Designing an antibody Fv against Paenibacillus HPr

The target was the phosphocarrier protein HPr from Paenibacillus.

Target sequence: MVTEGVTVRCQAGLHTRPAKLFALAAQRFRADITVEFEGRQAKGKSIISLLQLGAPKGSRLWVSAEGEDEREAVRALCELLRGCE

Starting Fv, with heavy (H:) and light (L:) chains each numbered sequentially and target residues left unprefixed: VH: DVQLQESGPSLVKPSQTLSLTCSVTGDVRTHNDASWIRKFPGNRLEYMGYVEKKGEVMYNPSLKSRISITRDTSKNQYYLDLNSVTTEDTATYYCANLDRFYWGQGTLVTVSA VL: DIVLTQSPATLSVTPGNSVSLSCRASQSIFLLLHWYQQKSHESPRLLIKAATYKASGIPSRFSGSGSGTDFTLSINSVETEDFGMYFCQQNFLEMLTFGGGTKLEIK

The predicted pose of the binder on its target:
């Protein structure tokens, strides 16, 4: 398992478009992906699950992945969250 | 491990339908999606589209009116149909799983009168 | 569609020298870029996954770098078996696309 913390830089937070892009990117990986915000967990491959986190701009999230490509997944998904504006 | 094998005719006449089969063998339980890619003379690769486990498809818009990608899960087979071919459809056709990076060996299809 | 532009189109090199191949995306694809090698009459072979991760069995002389829109494949000390075509490919969006390729040939 690999875990990395990342700050959401999306202007509207983890809103519909960033959540969709995150989930689609996450689906490219075989690893099981989890996003944690303030003790709540979301399935990283589920748009609905991510939206239910309600993570606003500037939120600190924890992205975890477990599986064959866990390192690639965490790195790519955190880069996505850093670059979304 | 998973193995992919393309099969079908190597010669198709203009205006006909090109039909290819992708057969999946090995650990087929982990294989969910199939993509079709073709390589033209001159080494240009073109993504044609995919079909996923639940039957949803996505097609390259440039081929949308002519392409059909389907599957038979009981046979572990995926199919490509390309209608109304011209000589510009001459290419080596590959099936692949681009999330797991498995490629078939490819099959050259020539469209000629 | 996301356009991937590879340069140069052809790269001539003497074995033993090092080279860098460029792939530029028309919009950010973050790290969702992959590099393939394809020799004559063979299927594409994955070299680098997710911009920087070397695939299993790939020699250490191959490495990938970059993120966002600018990506590089580096080959240190090119060997004769390395000549052939190199393609970049993105899977950030559902419409996957390939670069036009770089031909690596002996000088």
């Amino acid at each position: 398992m690999v875990t990395e913390g990342v700050t959401v830089r999306c202007q509207a937070g983890l809103h519909t478009r960033p959540a969709k892009l995150f989930a689609l990117a996450a689906q490219r990986f075989r690893a099981d992906i989890t996003v944690e915000f303030e003790g709540r967990q979301a399935k990283g491959k589920s748009i609905i699950s991510l939206l239910q986190l309600g993570a606003p701009k500037g939120s600190r999230l924890w992205v975890s992945a477990e599986g064959e490509d866990e390192r690639e997944a965490v790195r790519a998904l955190c880069e996505l969250l850093r670059g979304c504006e | 491990d998973v193995q992919l094998q393309e099969s079908g005719p190597s010669l198709v006449k203009p205006s006909q339908t090109l039909s290819l089969t992708c057969s999946v063998t090995g650990d087929v339980r982990t294989h969910n999606d199939a993509s079709w890619i073709r390589k033209f003379p001159g080494n240009r690769l073109e993504y044609m589209g995919y079909v996923e486990k639940k039957g949803e498809v996505m097609y390259n818009p440039s081929l949308k009116s002519r392409i059909s990608i389907t599957r038979d899960t009981s046979k572990n087979q995926y199919y490509l149909d390309l209608n109304s071919v011209t000589t510009e459809d001459t290419a080596t056709y590959y099936c692949a799983n681009l999330d797991r990076f498995y490629w078939g060996q490819g099959t050259l299809v020539t469209v000629s009168a | 569609d996301i356009v991937l532009t590879q340069s140069p189109a052809t790269l001539s090199v003497t074995p033993g020298n090092s080279v860098s191949l460029s792939c530029r995306a028309s919009q950010s694809i973050f790290l969702l870029l992959h590099w393939y090698q394809q020799k004559s009459h063979e299927s594409p072979r994955l070299l680098i996954k997710a911009a920087t991760y070397k695939a299993s069995g790939i020699p250490s002389r191959f490495s990938g770098s970059g993120s966002g829109t600018d990506f590089t494949l580096s080959i240190n000390s090119v060997e004769t078996e390395d000549f052939g075509m190199y393609f970049c490919q993105q899977n950030f969006l559902e419409m996957l696309t390939f670069g036009g390729g770089t031909k690596l040939e002996i000088k």

Every structure and binding outcome here came from prediction, and nothing was measured.

The first candidate, H:R100P, decreased predicted affinity. In the starting design this CDR-H3 arginine lay against target R30, despite their like charges. With proline, the complex could not be modelled with confidence. Any relief of repulsion may have been outweighed by the lost packing or by proline's constraint on the loop.

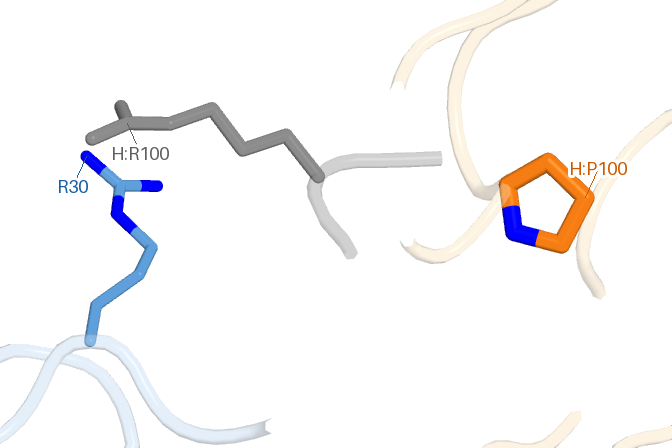
H:R100P overlaid on the earlier pose near R30, with the old side chain in gray, the new one in orange and target residues in blue. The close-ups each come from a single predicted structure, whose polar contacts are dashed; some don't hold up in repeat predictions, and the text doesn't count them.

With L:L31F, predicted affinity fell sharply. The CDR-L1 leucine had rested on R75, A76 and E79 along a target helix, and the phenylalanine version had no reliable placement. A rigid ring was probably too bulky so close to the helix.

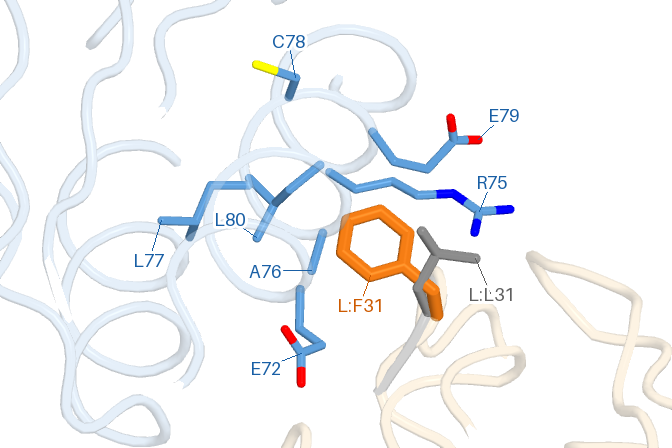
L:L31F superimposed on the earlier pose, by the target stretch from R75 to L80.

Next door, L:F30W also brought a large decrease in predicted affinity. The phenylalanine had covered E79, L80 and G83, where glycine's lack of a side chain lets a ring approach the backbone. Tryptophan left the binding mode uncertain, perhaps because its double ring overfilled that space.

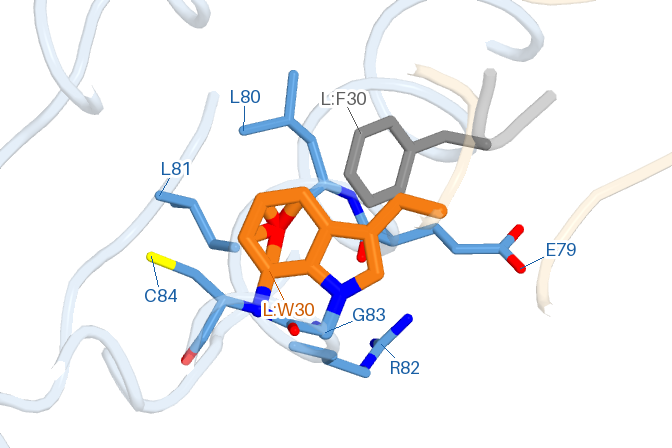
L:F30W with target residues E79 through C84.

L:N91D, in CDR-L3, lowered predicted affinity greatly. The asparagine had touched R28 and made a backbone hydrogen bond with it. Aspartate might seem a natural partner for arginine, but no dependable complex emerged. R28 already had a salt bridge to H:D99, and a second acid may have been costly to bury.

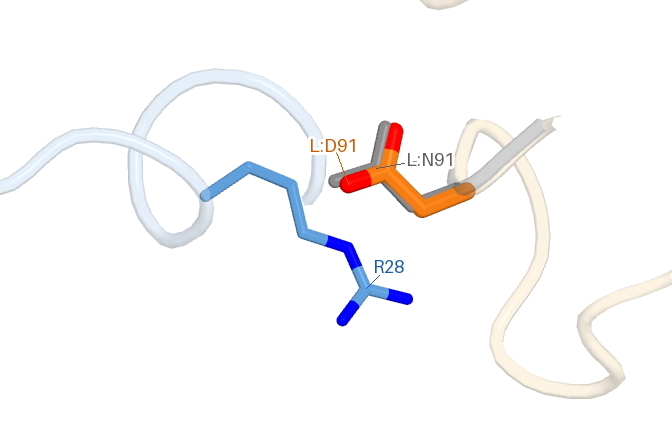
L:N91D placed on the earlier pose beside R28.

Predicted affinity dropped steeply with L:E94W. This CDR-L3 glutamate had only grazed L24 and R28, yet the tryptophan candidate could not be placed reliably. Such faint contacts did not explain the size of the loss.

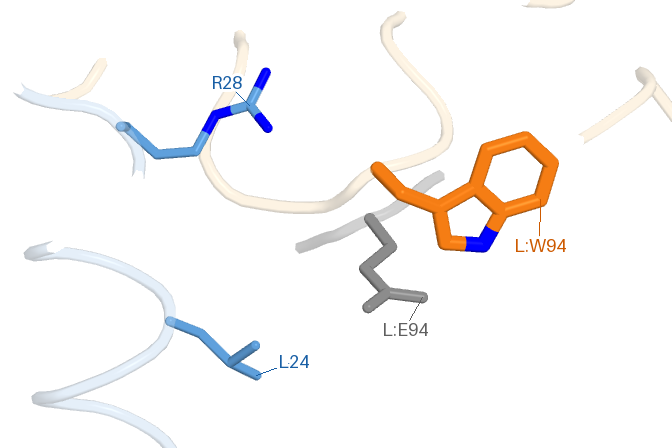
L:E94W near target L24 and R28.

The neighboring substitution L:L93F caused a large decrease in predicted affinity as well. The leucine's contact had been a backbone hydrogen bond with R28, and the model with phenylalanine was too uncertain to read. The bigger side chain may have shifted the loop that presented this bond.

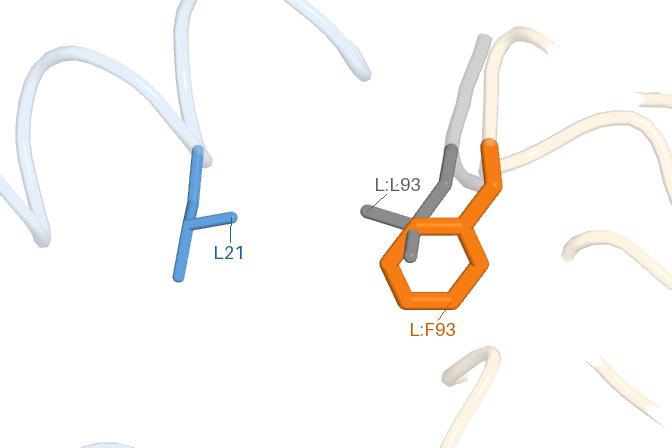
L:L93F shown with target L21.

L:L32F increased predicted affinity by a wide margin and became the working design. The CDR-L1 leucine had packed against A25 and F29, and phenylalanine kept both while also reaching A76. Small alanines beside an aromatic residue make a nonpolar hollow, which the ring appeared to fill more completely.

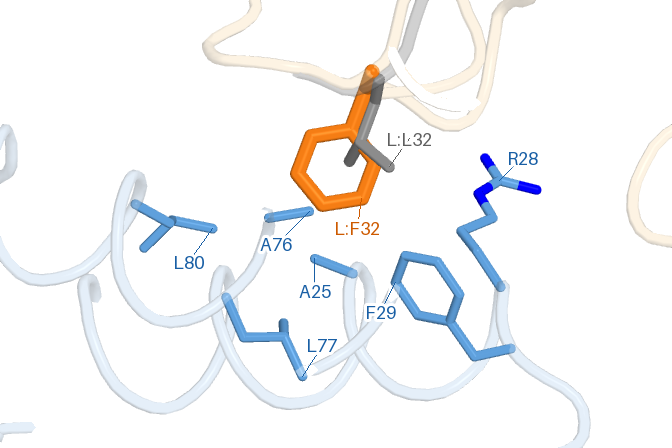
L:L32F among target A25, F29, A76 and L80.

At the same position, L:F32I sharply decreased predicted affinity relative to the new working design. In place of the ring's contacts with A25, F29 and A76 came a complex with no trustworthy arrangement. Isoleucine is hydrophobic too, but it is shorter and branches near the backbone, so reach and shape seemed to matter.

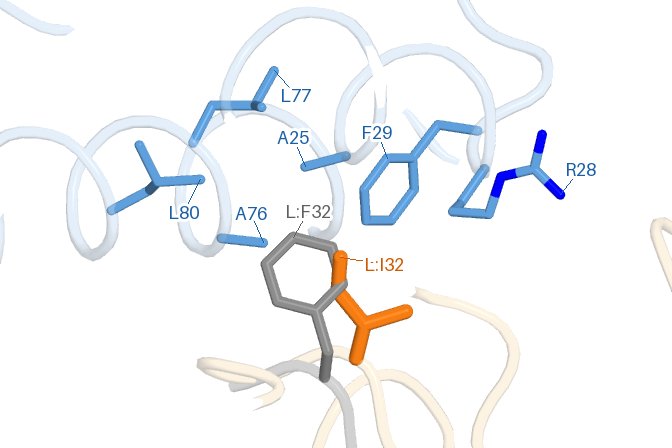
L:F32I facing target A25, F29 and A76.

L:F30A produced a steep fall in predicted affinity. Alanine still touched E79 and L80 but no longer extended to G83. A methyl group buries much less surface than a ring, which likely accounted for the loss.

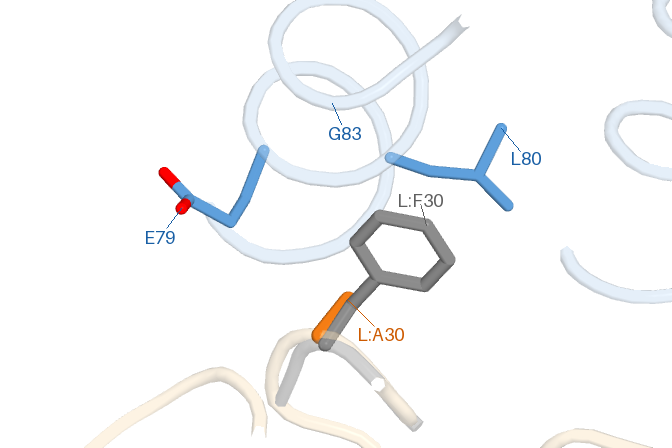
L:F30A beside target E79, L80 and G83.

For L:F92W, predicted affinity was much lower. This CDR-L3 phenylalanine had leaned on L80, a nonpolar pairing, whereas tryptophan yielded no credible binding geometry. The larger ring, with its polar NH, may not have fitted there.

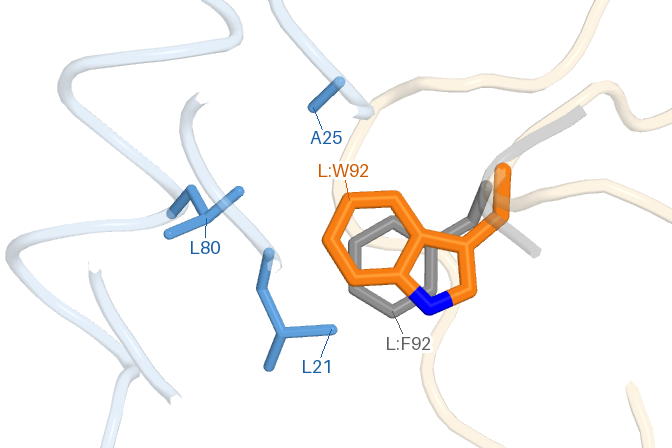
L:F92W with target L21, A25 and L80.

The conservative substitution H:R100K decreased predicted affinity. Lysine stayed against R30, made a backbone hydrogen bond with it and no longer showed the close approach of like charges. H:Y102 gained contact with R30 too. These apparent gains did not explain the outcome, and arginine was kept.

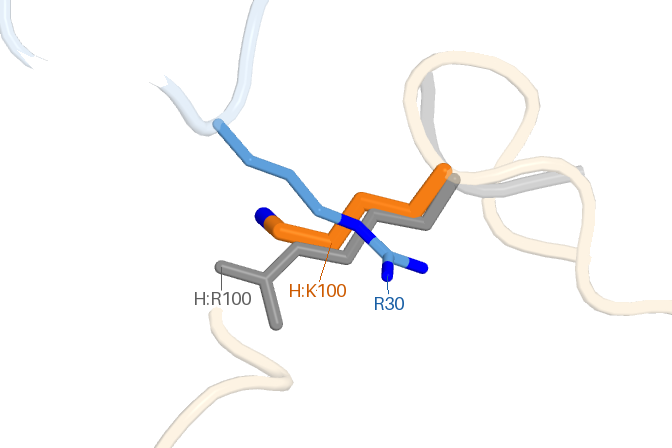
H:R100K next to target R30.

Predicted affinity increased with L:N91F, which was carried into the working design. Phenylalanine preserved the asparagine's packing and backbone hydrogen bond with R28 and added contact with F29. Elsewhere, H:R100 formed a salt bridge with E68 and L:F92 reached L21, while R28 lost its salt bridge to H:D99 and its backbone hydrogen bond with L:L93. Aromatic packing on F29 plausibly helped, though the surrounding shifts may have contributed.

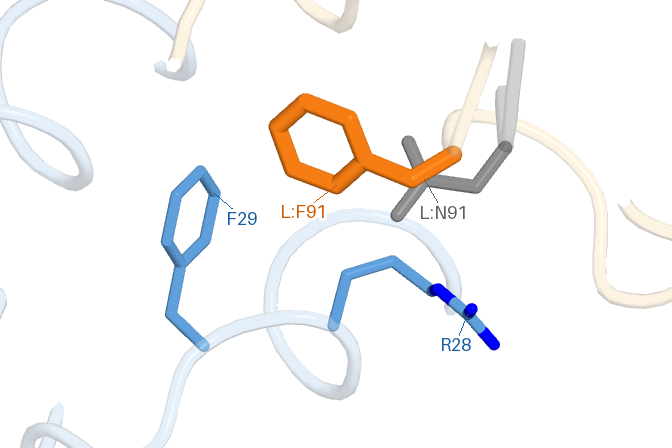
L:N91F against target R28 and F29.

L:F30L cut predicted affinity heavily. The ring had spanned E79, L80 and G83, and with leucine the Fv had no well-defined position on the target. Together with the tryptophan and alanine results, this suggested a need for a flat group of phenylalanine's size.

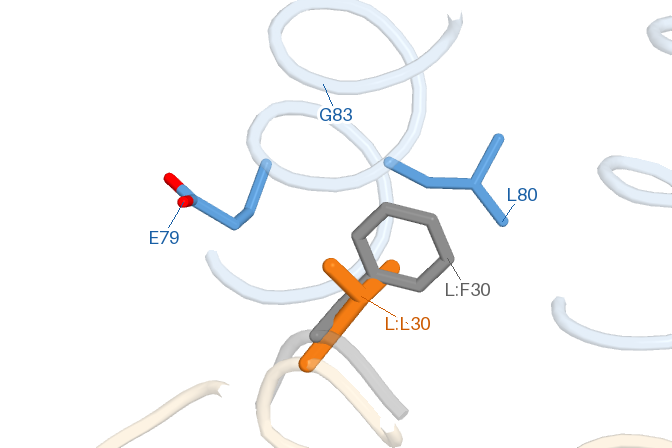
L:F30L alongside target E79, L80 and G83.

Adding a hydroxyl through L:F91Y led to a large decrease in predicted affinity. Tyrosine held on to the packing and backbone hydrogen bond with R28, and L:L93 regained its own bond there, but the contact with F29 disappeared. The hydroxyl probably could not be accommodated in that nonpolar spot and displaced the ring.

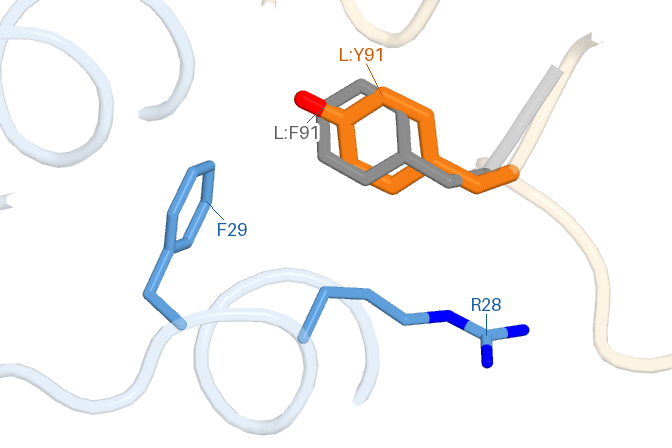
L:F91Y by target R28 and F29.

With L:F30N, predicted affinity again decreased greatly. No convincing complex replaced the one in which phenylalanine covered E79, L80 and G83. A small polar amide would be a poor cover for leucine and glycine.

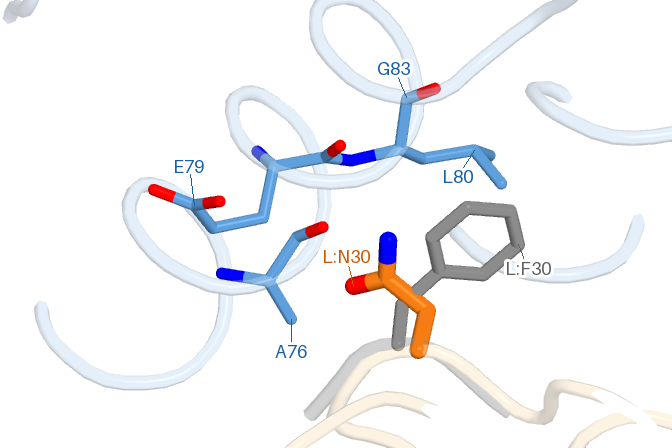
L:F30N near target A76, E79, L80 and G83.

L:F91M left predicted affinity far below that of the working design. Phenylalanine had engaged both R28 and F29, while the methionine candidate's placement was unresolved. A flexible nonpolar chain apparently could not stand in for a rigid ring.

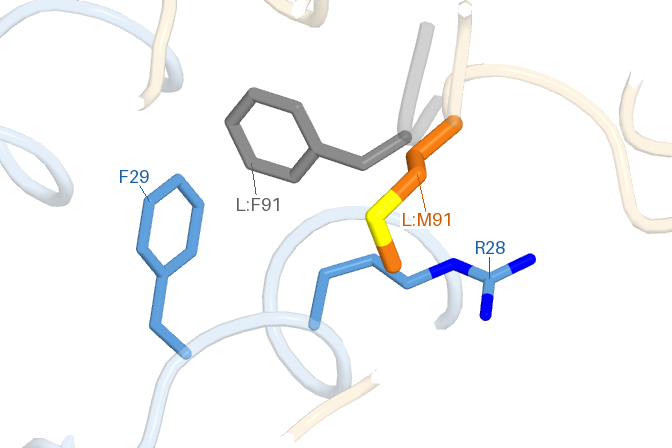
L:F91M with target R28 and F29.

L:Y53F, in CDR-L2, raised predicted affinity and joined the working design. Both rings lay across R71, E72 and R75, and after the substitution L:L93 recovered its backbone hydrogen bond with R28. The hydroxyl had shown no hydrogen bond to the target, so removing it may have eased packing on the carbon stems of these charged residues. The unchanged local contacts left that explanation tentative.

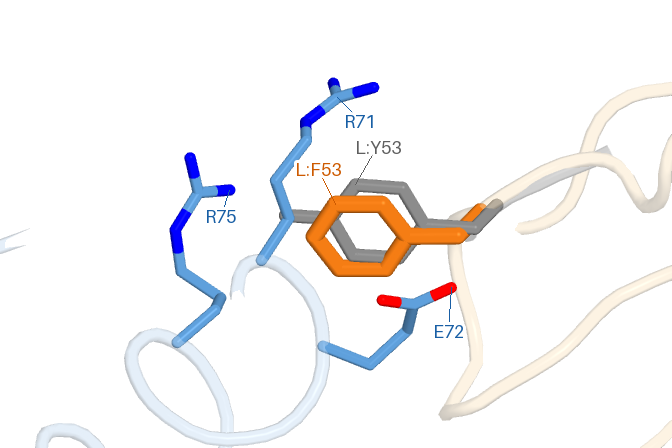
L:Y53F over target R71, E72 and R75.

A large decrease in predicted affinity followed L:F32P. By this stage the phenylalanine touched L80 as well as A25, F29 and A76, and proline gave no reliable model of the complex. It would be expected to leave the hollow mostly empty and might also distort CDR-L1.

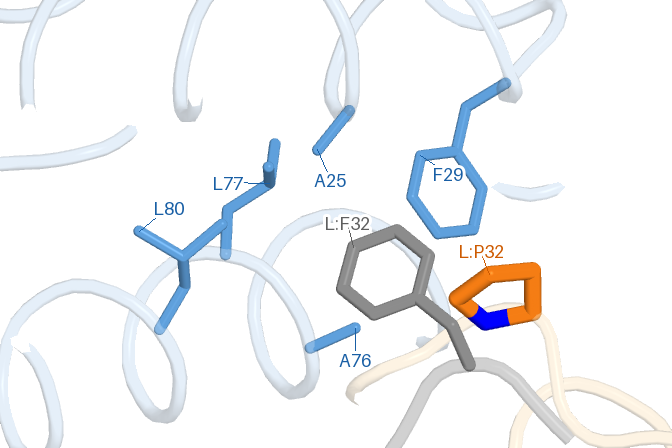
L:F32P laid onto the earlier pose among target A25, F29, A76 and L80.

The best design overall was L:L32F + L:N91F + L:Y53F, with a confidently modelled interface and a large increase in predicted affinity over the start.

Final Fv: VH: DVQLQESGPSLVKPSQTLSLTCSVTGDVRTHNDASWIRKFPGNRLEYMGYVEKKGEVMYNPSLKSRISITRDTSKNQYYLDLNSVTTEDTATYYCANLDRFYWGQGTLVTVSA VL: DIVLTQSPATLSVTPGNSVSLSCRASQSIFLFLHWYQQKSHESPRLLIKAATFKASGIPSRFSGSGSGTDFTLSINSVETEDFGMYFCQQFFLEMLTFGGGTKLEIK

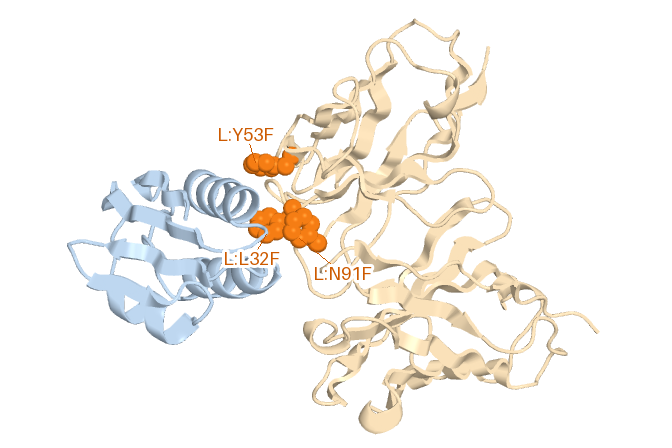
The whole final complex, with the target in pale blue, the binder in pale orange and the side chains that differ from the start as orange spheres.

Against this target, the predictions favored an interface carried mainly by the light chain, with phenylalanine rings on a largely nonpolar patch and its edges. L:F32 filled the space among A25, F29, A76 and L80, and L:F91 lay against R28 and F29. L:F30 covered E79, L80 and G83, L:F92 met L21, A25 and L80, and L:F53 rested on R71, E72 and R75. Leucine was preferred to phenylalanine at L:31, against the helix, and at L:93, which shared with L:F91 the backbone hydrogen bonding to R28.

Charge pairs completed the final model, with H:R100 bridging to E68 and the framework residue L:K49, never varied, bridging to E72. Arginine was favored over lysine or proline at H:100 even though it sat beside R30.

The predictions argued against tryptophan at L:30, L:92 or L:94, against smaller or non-aromatic replacements for the rings at L:30, L:32 and L:91, and against an acid at L:91. Phenylalanine was favored over tyrosine at both L:91 and L:53. Overall, they rewarded plain aromatic rings matched to the available space, rather than added bulk or hydrophobicity alone.